Interviewer: What is the target?

Designer: It is the G domain of FeoB, a ferrous iron transporter from Legionella pneumophila. The site is mostly helical, with hydrophobic side chains lying among charged ones.

Interviewer: The target sequence is: MTHALLIGNPNCGKTTLFNALTNANQRVGNWPGVTVEKKTGEFLLGEHLIEITDLPGVYSLVANAEGISQDEQIAAQSVIDLEYDCIINVIDACHLERHLYLTSQLFELGKPVVVALNMMDIAEHRGISIDTEKLESLLGCSVIPIQAHKNIGIPALQQSLLHCSQK

The starting binder is this nanobody: EVQLVESGGGLVQPGGSLRLSCAASGFTALLLLMSWVRQAPGKGLEWVATINLIEDTIDYVDSVKGRFTISRDNAKKSLYLQMNSLRAEDTAVYYCAKLDLETREIEYRGQGTLVTVSS

A model of the two together, with the target as the first chain:
């Protein structure tokens, strides 16, 4: 079984993507000791069972001048304490540079990262052009263009997760 | 260990050119915002130029616009500063720096390379 953590900035379309990846196969509860919702879901890809844990939306895994939020604390603690094979980092294509701040922090964890580059349709409408292959080269990880709201790119993202558990 | 190592400084006459290089090594984080800063003798640090990872945001201090060009090679993790039409006022130690994207503060800086513009 492959286990992936799903993380991204608030309002990046992370919840929509989680639902698209897991369909109706989800469990909902709270993180230990708090009332912050925890979602875990799974899907089959061939014989492979893939489990996704949806982390709180955060801009950073570290405290800044304004301190650390409960969501940031949960996300930071989860990437340290949980057993997982890889990270799905959801990025809003319309605000690429801002989202890459979190991405940079995720690379320091030493686990494989797959970037889900969301809202590609909105980016095109706004005249924002992103060369996905160039971005893959810059980041050194897979970048899957998606439109989570339209269920576009989801099979490709699911396929990319098969490589996370290879050793 | 993370390192930024500058090179390419030297003595040059006014109107001349130099190309500075910076080699980054040991970084696991993305080099999201890179900069050249300089320190003239007896002066504080002056911000010269910045370039982001995707190379769509490039800024220069007014005094070097049209004369200096910042660039990067992400495959080599290298940063460059092409300096043309050099003036005596450009004399300084030039540092390669990695900046924090949000605060714009220097996170890492090299040892510097000396540029002297003099007859």
């Amino acid at each position: 079984m492959t286990h992936a953590l799903l993380i991204g900035n608030p309002n990046c379309g992370k919840t929509t993507l989680f639902n698209a990846l897991t369909n109706a196969n989800q469990r909902v509860g709270n993180w230990p000791g708090v009332t912050v919702e925890k979602k875990t879901g799974e899907f089959l890809l061939g014989e492979h069972l893939i489990e996704i844990t949806d982390l709180p939306g955060v801009y950073s895994l570290v405290a800044n001048a304004e301190g650390i939020s409960q969501d940031e604390q949960i996300a930071a603690q989860s990437v340290i304490d949980l057993e997982y094979d890889c990270i799905i980092n959801v990025i809003d294509a319309c605000h690429l540079e801002r989202h890459l701040y979190l991405t940079s922090q995720l690379f320091e964890l030493g686990k494989p990262v797959v970037v889900a580059l969301n809202m590609m349709d909105i980016a095109e409408h706004r005249g924002i052009s992103i060369d996905t292959e160039k971005l893959e080269s810059l980041l050194g990880c897979s970048v899957i263009p998606i439109q989570a709201h339209k269920n576009i790119g989801i099979p490709a993202l699911q396929q990319s997760l098969l490589h996370c558990s290879q050793k | 260990e993370v390192q930024l190592v500058e090179s390419g400084g030297g003595l040059v006459q006014p109107g001349g050119s130099l190309r500075l290089s910076c080699a980054a090594s040991g970084f696991t984080a993305l080099l999201l915002l890179m900069s050249w800063v300089r320190q003239a003798p007896g002066k504080g640090l002056e911000w010269v130029a910045t370039i982001n990872l995707i190379e769509d945001t490039i800024d220069y201090v007014d005094s070097v616009k049209g004369r200096f060009t910042i660039s990067r090679d992400n495959a080599k993790k290298s940063l460059y500063l092409q300096m043309n039409s050099l003036r005596a006022e450009d004399t300084a130690v030039y540092y390669c720096a990695k900046l924090d994207l949000e605060t714009r503060e220097i996170e890492y800086r090299g040892q510097g390379t000396l540029v002297t513009v003099s007859s």

How do they meet?

Designer: Every structure and binding outcome here is computed rather than measured. Numbering runs sequentially along each chain, without an antibody scheme. The binder's CDR1 sets L30 and L32 against a patch around target S104, CDR2 reaches target E97, and CDR3 gathers around target Y101. This design is the current lead.

Interviewer: Is the mutation L32Q harmful or helpful?

Designer: Very harmful, the prediction says. Binder L32 rests against target L100, Y101 and S104, and with glutamine the binder has no reliable placement. A polar amide is probably a poor substitute on that largely nonpolar surface.

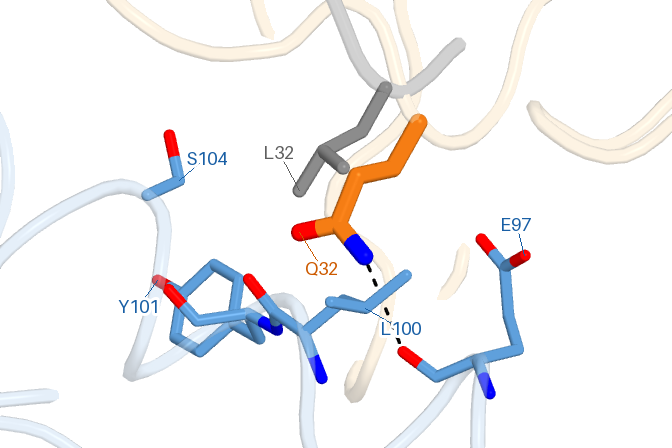
L32Q is shown near target E97, L100, Y101 and S104, with the old side chain gray, the new one orange and target residues blue. Here and below, any dashes link polar atoms that lie close in one sampled model; only those that persist from model to model count as bonds in the text.

Interviewer: Is L101R a neutral change as far as binding goes?

Designer: No, it's predicted to be highly detrimental. This CDR3 leucine lies against target E97 and Y101, while the arginine design finds no convincing fit. A positive charge might seem suited to E97, but the leucine's nonpolar contact may matter more.

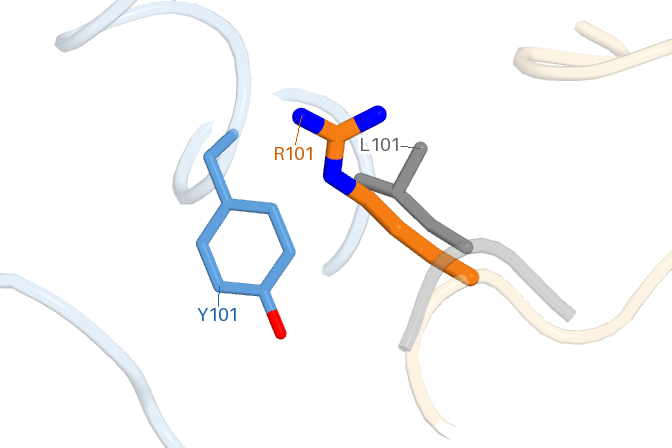
L101R is shown beside target Y101, with the old binder overlaid on the new pose.

Interviewer: Where does L30Q/L32V/N52H land relative to the current lead?

Designer: Far below it, as modelled. Binder L30 nestles against target S104, F107 and L139, with a backbone hydrogen bond to S104. Binder L32 covers the adjoining patch, and binder N52 hydrogen-bonds to target E97. With all three replaced, the binding mode is uncertain, and no single mutation can take the blame.

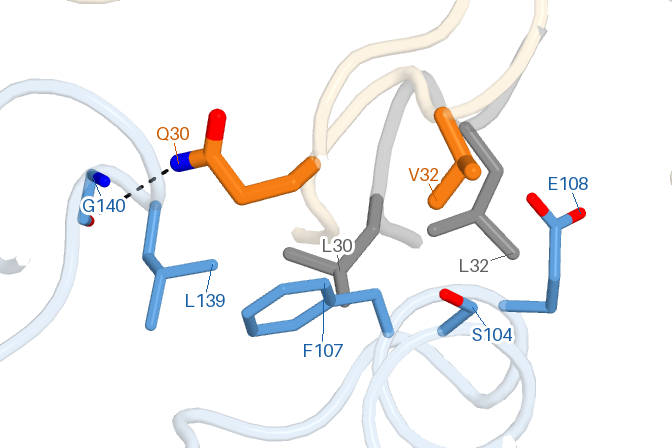
L30Q and L32V appear near target S104, F107, E108 and L139, with the old binder overlaid on the new pose.

Interviewer: Is binding worse or better with L30F?

Designer: Much worse, by prediction. Phenylalanine keeps the position hydrophobic, yet no dependable complex emerges. The space that leucine occupies by target S104, F107 and L139 may not accommodate a larger, rigid ring.

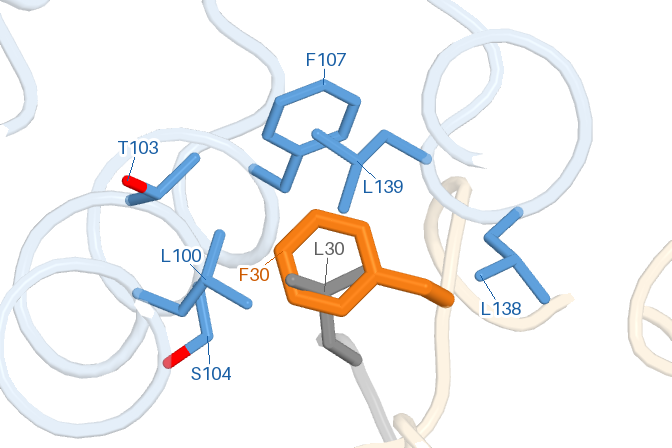
L30F is shown among target L100, S104, F107, L138 and L139.

Interviewer: Evaluate the effect of N52H alone on affinity.

Designer: Predicted affinity falls sharply. The asparagine touches target E97 and hydrogen-bonds to it, whereas histidine leaves the binder's position unresolved. Its ring may be unable to reproduce the amide's bonding geometry. This mutation could have been enough to sink the earlier triple, though that doesn't clear the other two.

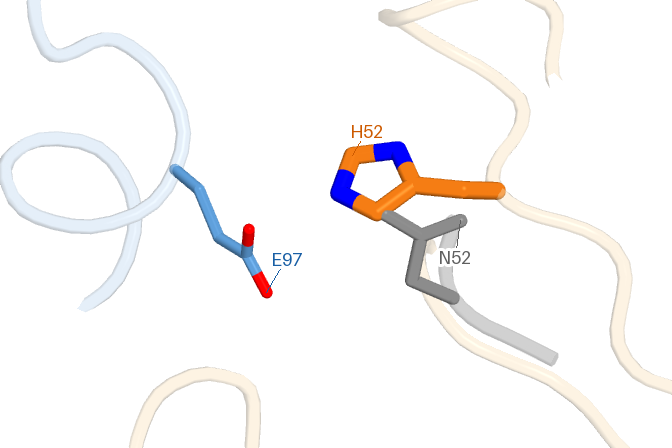
N52H is shown beside target E97.

Interviewer: Does E102R harm or help?

Designer: It helps, according to the prediction, and this design becomes the current lead. The CDR3 glutamate forms a salt bridge with target R98 and leans on target Y101. Arginine gives up the bridge but keeps the tyrosine contact, and binder D100 now settles against that tyrosine too. That may contribute, although the contacts don't fully explain the gain.

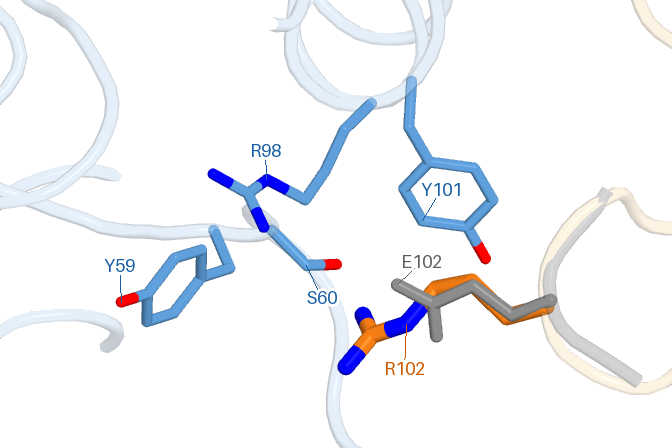
E102R is shown with target Y59, S60, R98 and Y101.

Interviewer: With R102 carried forward, is L101I neutral?

Designer: No, it's computed to be detrimental. Isoleucine still meets target E97 and Y101, but that tyrosine loses its contact with binder L32 and both its hydrogen bond and its packing with binder D100. Branching closer to the backbone may disturb how these neighbours fit.

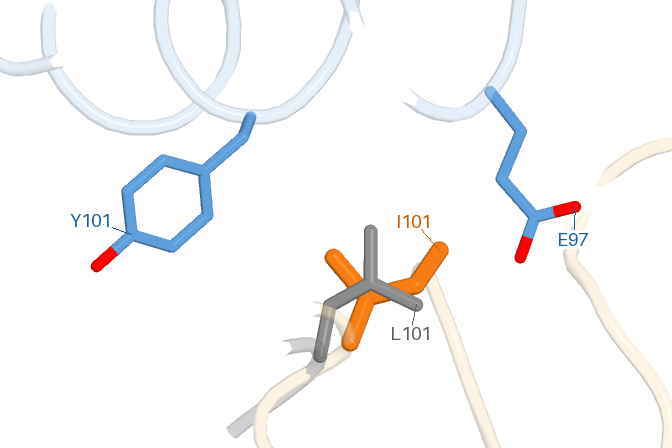
L101I is shown with target E97 and Y101.

Interviewer: Where does the T28K design land?

Designer: Above the current lead in the predictions, so it takes over. Threonine and lysine alike only graze target F107 and E108 from CDR1, so direct contacts don't account for it. Longer-range attraction between lysine and the acidic E108 is one possibility.

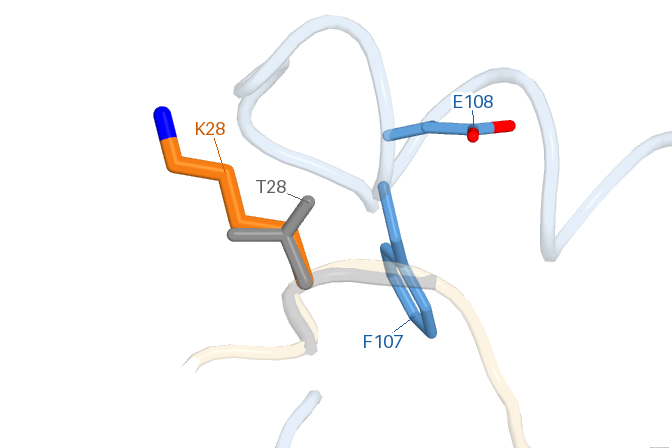
T28K is shown near target F107 and E108.

Interviewer: Is binding worse or better with K28V/L30I/N52R?

Designer: It's expected to be far worse. The binder gives up the lysine near target E108, reshapes the leucine now touching target L100, S104, F107 and L139, and replaces the asparagine bonded to target E97. No trustworthy arrangement results. Binder positions 30 and 52 are suspects, given their earlier sensitivity, but the effects can't be separated.

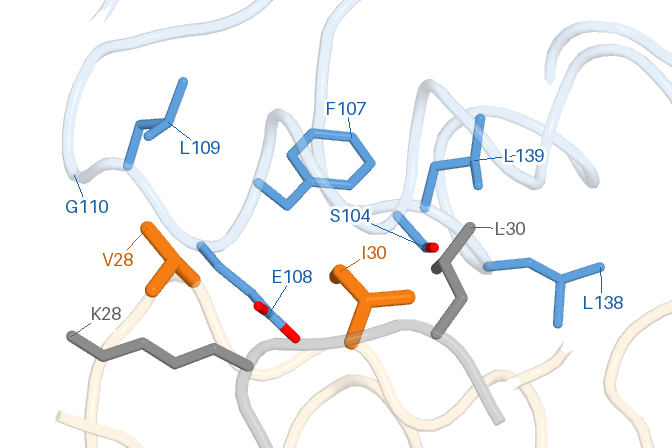
L30I and K28V are shown near target S104, F107, E108 and L139.

Interviewer: What does L101Y do to affinity?

Designer: Nothing discernible in the prediction, so the current lead stays. Tyrosine keeps the leucine's contacts with target E97 and Y101 and also reaches target R98. Binder L53 and I54 gain backbone hydrogen bonds to E97, while binder D100 loses its packing against target Y101. The gains and the loss may cancel.

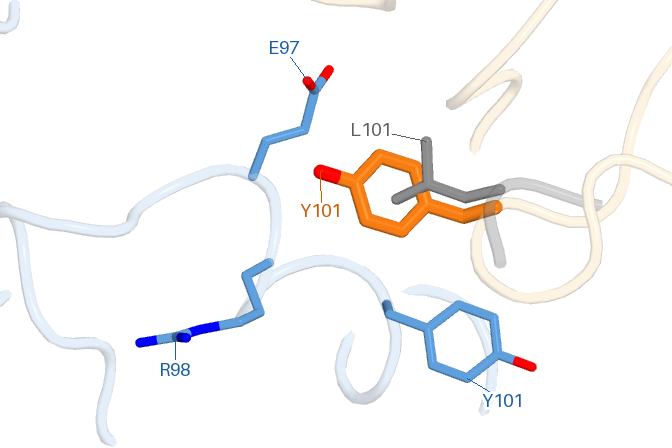
L101Y is shown with target E97, R98 and Y101.

Interviewer: Is R102K harmful or helpful?

Designer: Harmful, going by the model. Both side chains touch target Y101. Elsewhere, binder I54 picks up target L96 and binder D56 no longer sits close to the like-charged target E97, but binder L30 loses touch with target L100. Positive charge alone seems insufficient at position 102, where arginine's reach or flat end may matter.

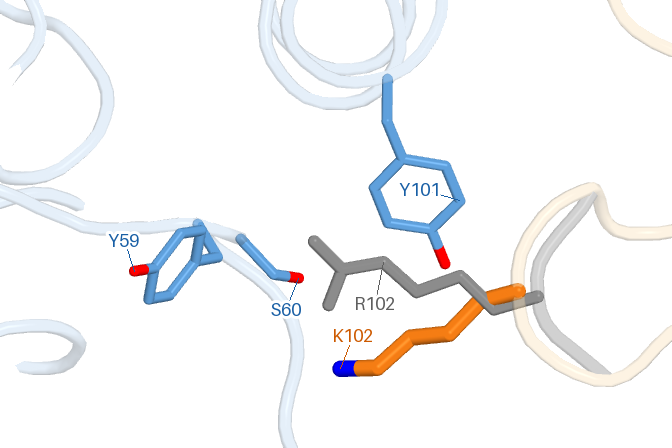
R102K is shown with target Y59, S60 and Y101.

Interviewer: Is K28N/L30W/I54Y neutral for binding?

Designer: No, it's predicted to be severely detrimental. Binder K28 and I54 make only glancing contact, the latter with target E97, while binder L30 is closely engaged with the hydrophobic patch. The new design has no credible docked position. Tryptophan's bulk is a plausible cause, echoing L30F, but it isn't isolated here.

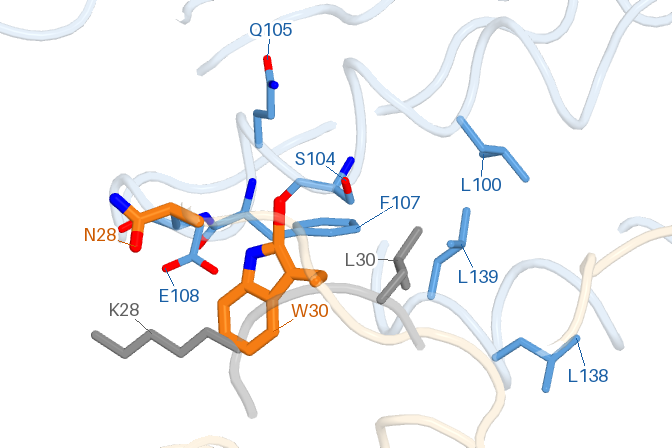
L30W and K28N are shown near target L100, S104, F107, E108 and L139.

Interviewer: Where does A29G/I54L/L101Y land relative to the current lead?

Designer: Above it, as computed, and all three mutations carry forward. In CDR1, alanine's contact with target E108 gives way to glycine's light brush with target S104, F107 and E108. In CDR2, L54 now lies against target E97, and both L53 and L54 make backbone hydrogen bonds to it. The binder's new Y101 also hydrogen-bonds to E97 while staying against target Y101.

Fuller engagement of that glutamate is a reasonable explanation. Since L101Y alone is about neutral, the gain appears to need at least one of the other mutations.

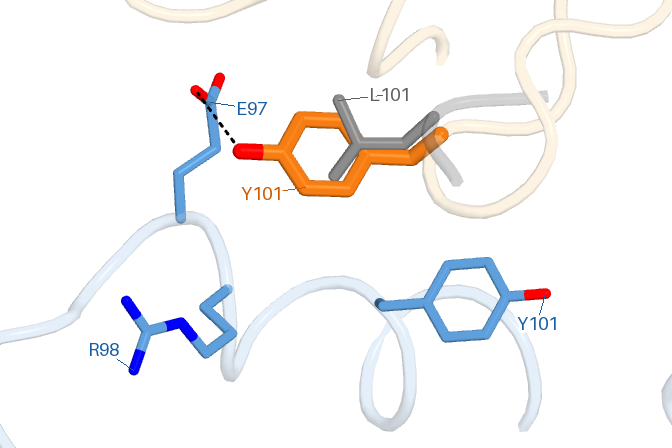
L101Y is shown beside target E97, R98 and Y101.

Interviewer: Is binding worse or better with K28G/G29A/R102E?

Designer: Worse, in the prediction. Binder A29 regains contact with target E108, and binder E102 restores the salt bridge to target R98 while still touching target Y101. Binder G28, like the lysine, only skims the surface. Binder D56 is no longer close to target E97, but binder L53 loses its backbone bond there. The decline fits the earlier preference for K28 and R102, though each mutation's share is unknown.

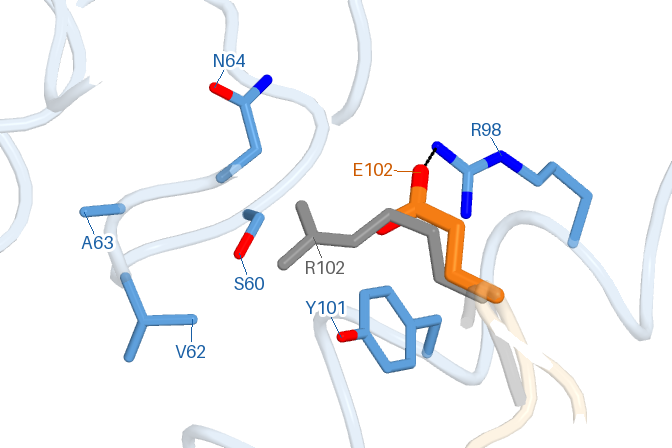
R102E is shown with target S60, N64, R98 and Y101.

Interviewer: Which design is best overall?

Designer: The one carrying T28K/A29G/I54L/L101Y/E102R. It is predicted to bind far better than the start, with a confidently modelled interface. Its sequence is: EVQLVESGGGLVQPGGSLRLSCAASGFKGLLLLMSWVRQAPGKGLEWVATINLLEDTIDYVDSVKGRFTISRDNAKKSLYLQMNSLRAEDTAVYYCAKLDYRTREIEYRGQGTLVTVSS

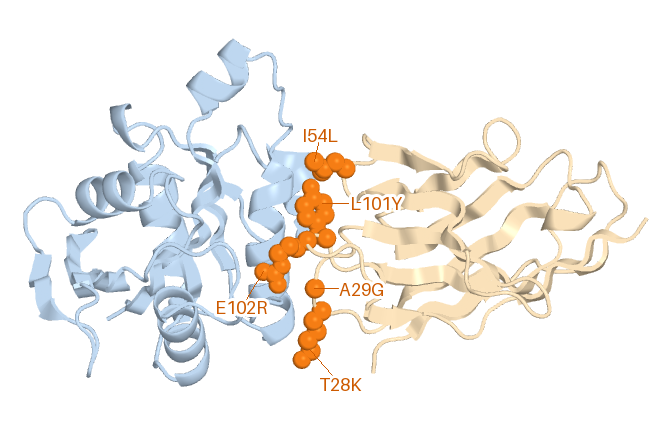
The whole final complex shows the target in pale blue and the binder in pale orange, with side chains that differ from the start as orange spheres.

Interviewer: So what does this target want from a binder?

Designer: The predictions favor leucines at binder positions 30 and 32, together covering target L100, Y101, S104, F107 and L139, with binder L53 and framework N74 against target L138. They also favor hydrogen bonds around target E97, from binder N52, the backbone at 53 and 54, and tyrosine at 101, which comes out ahead in company with G29 and L54. Against target Y101, the best design keeps binder D100 and has arginine at 102, preferred over lysine or even a salt-bridging glutamate. At the rim, lysine is preferred to threonine at binder position 28.

The binder substitutions they disfavor are phenylalanine at 30, glutamine at 32, histidine at 52, and arginine or isoleucine at 101. Shape seems to matter here alongside charge and polarity, since even conservative swaps can lower predicted binding.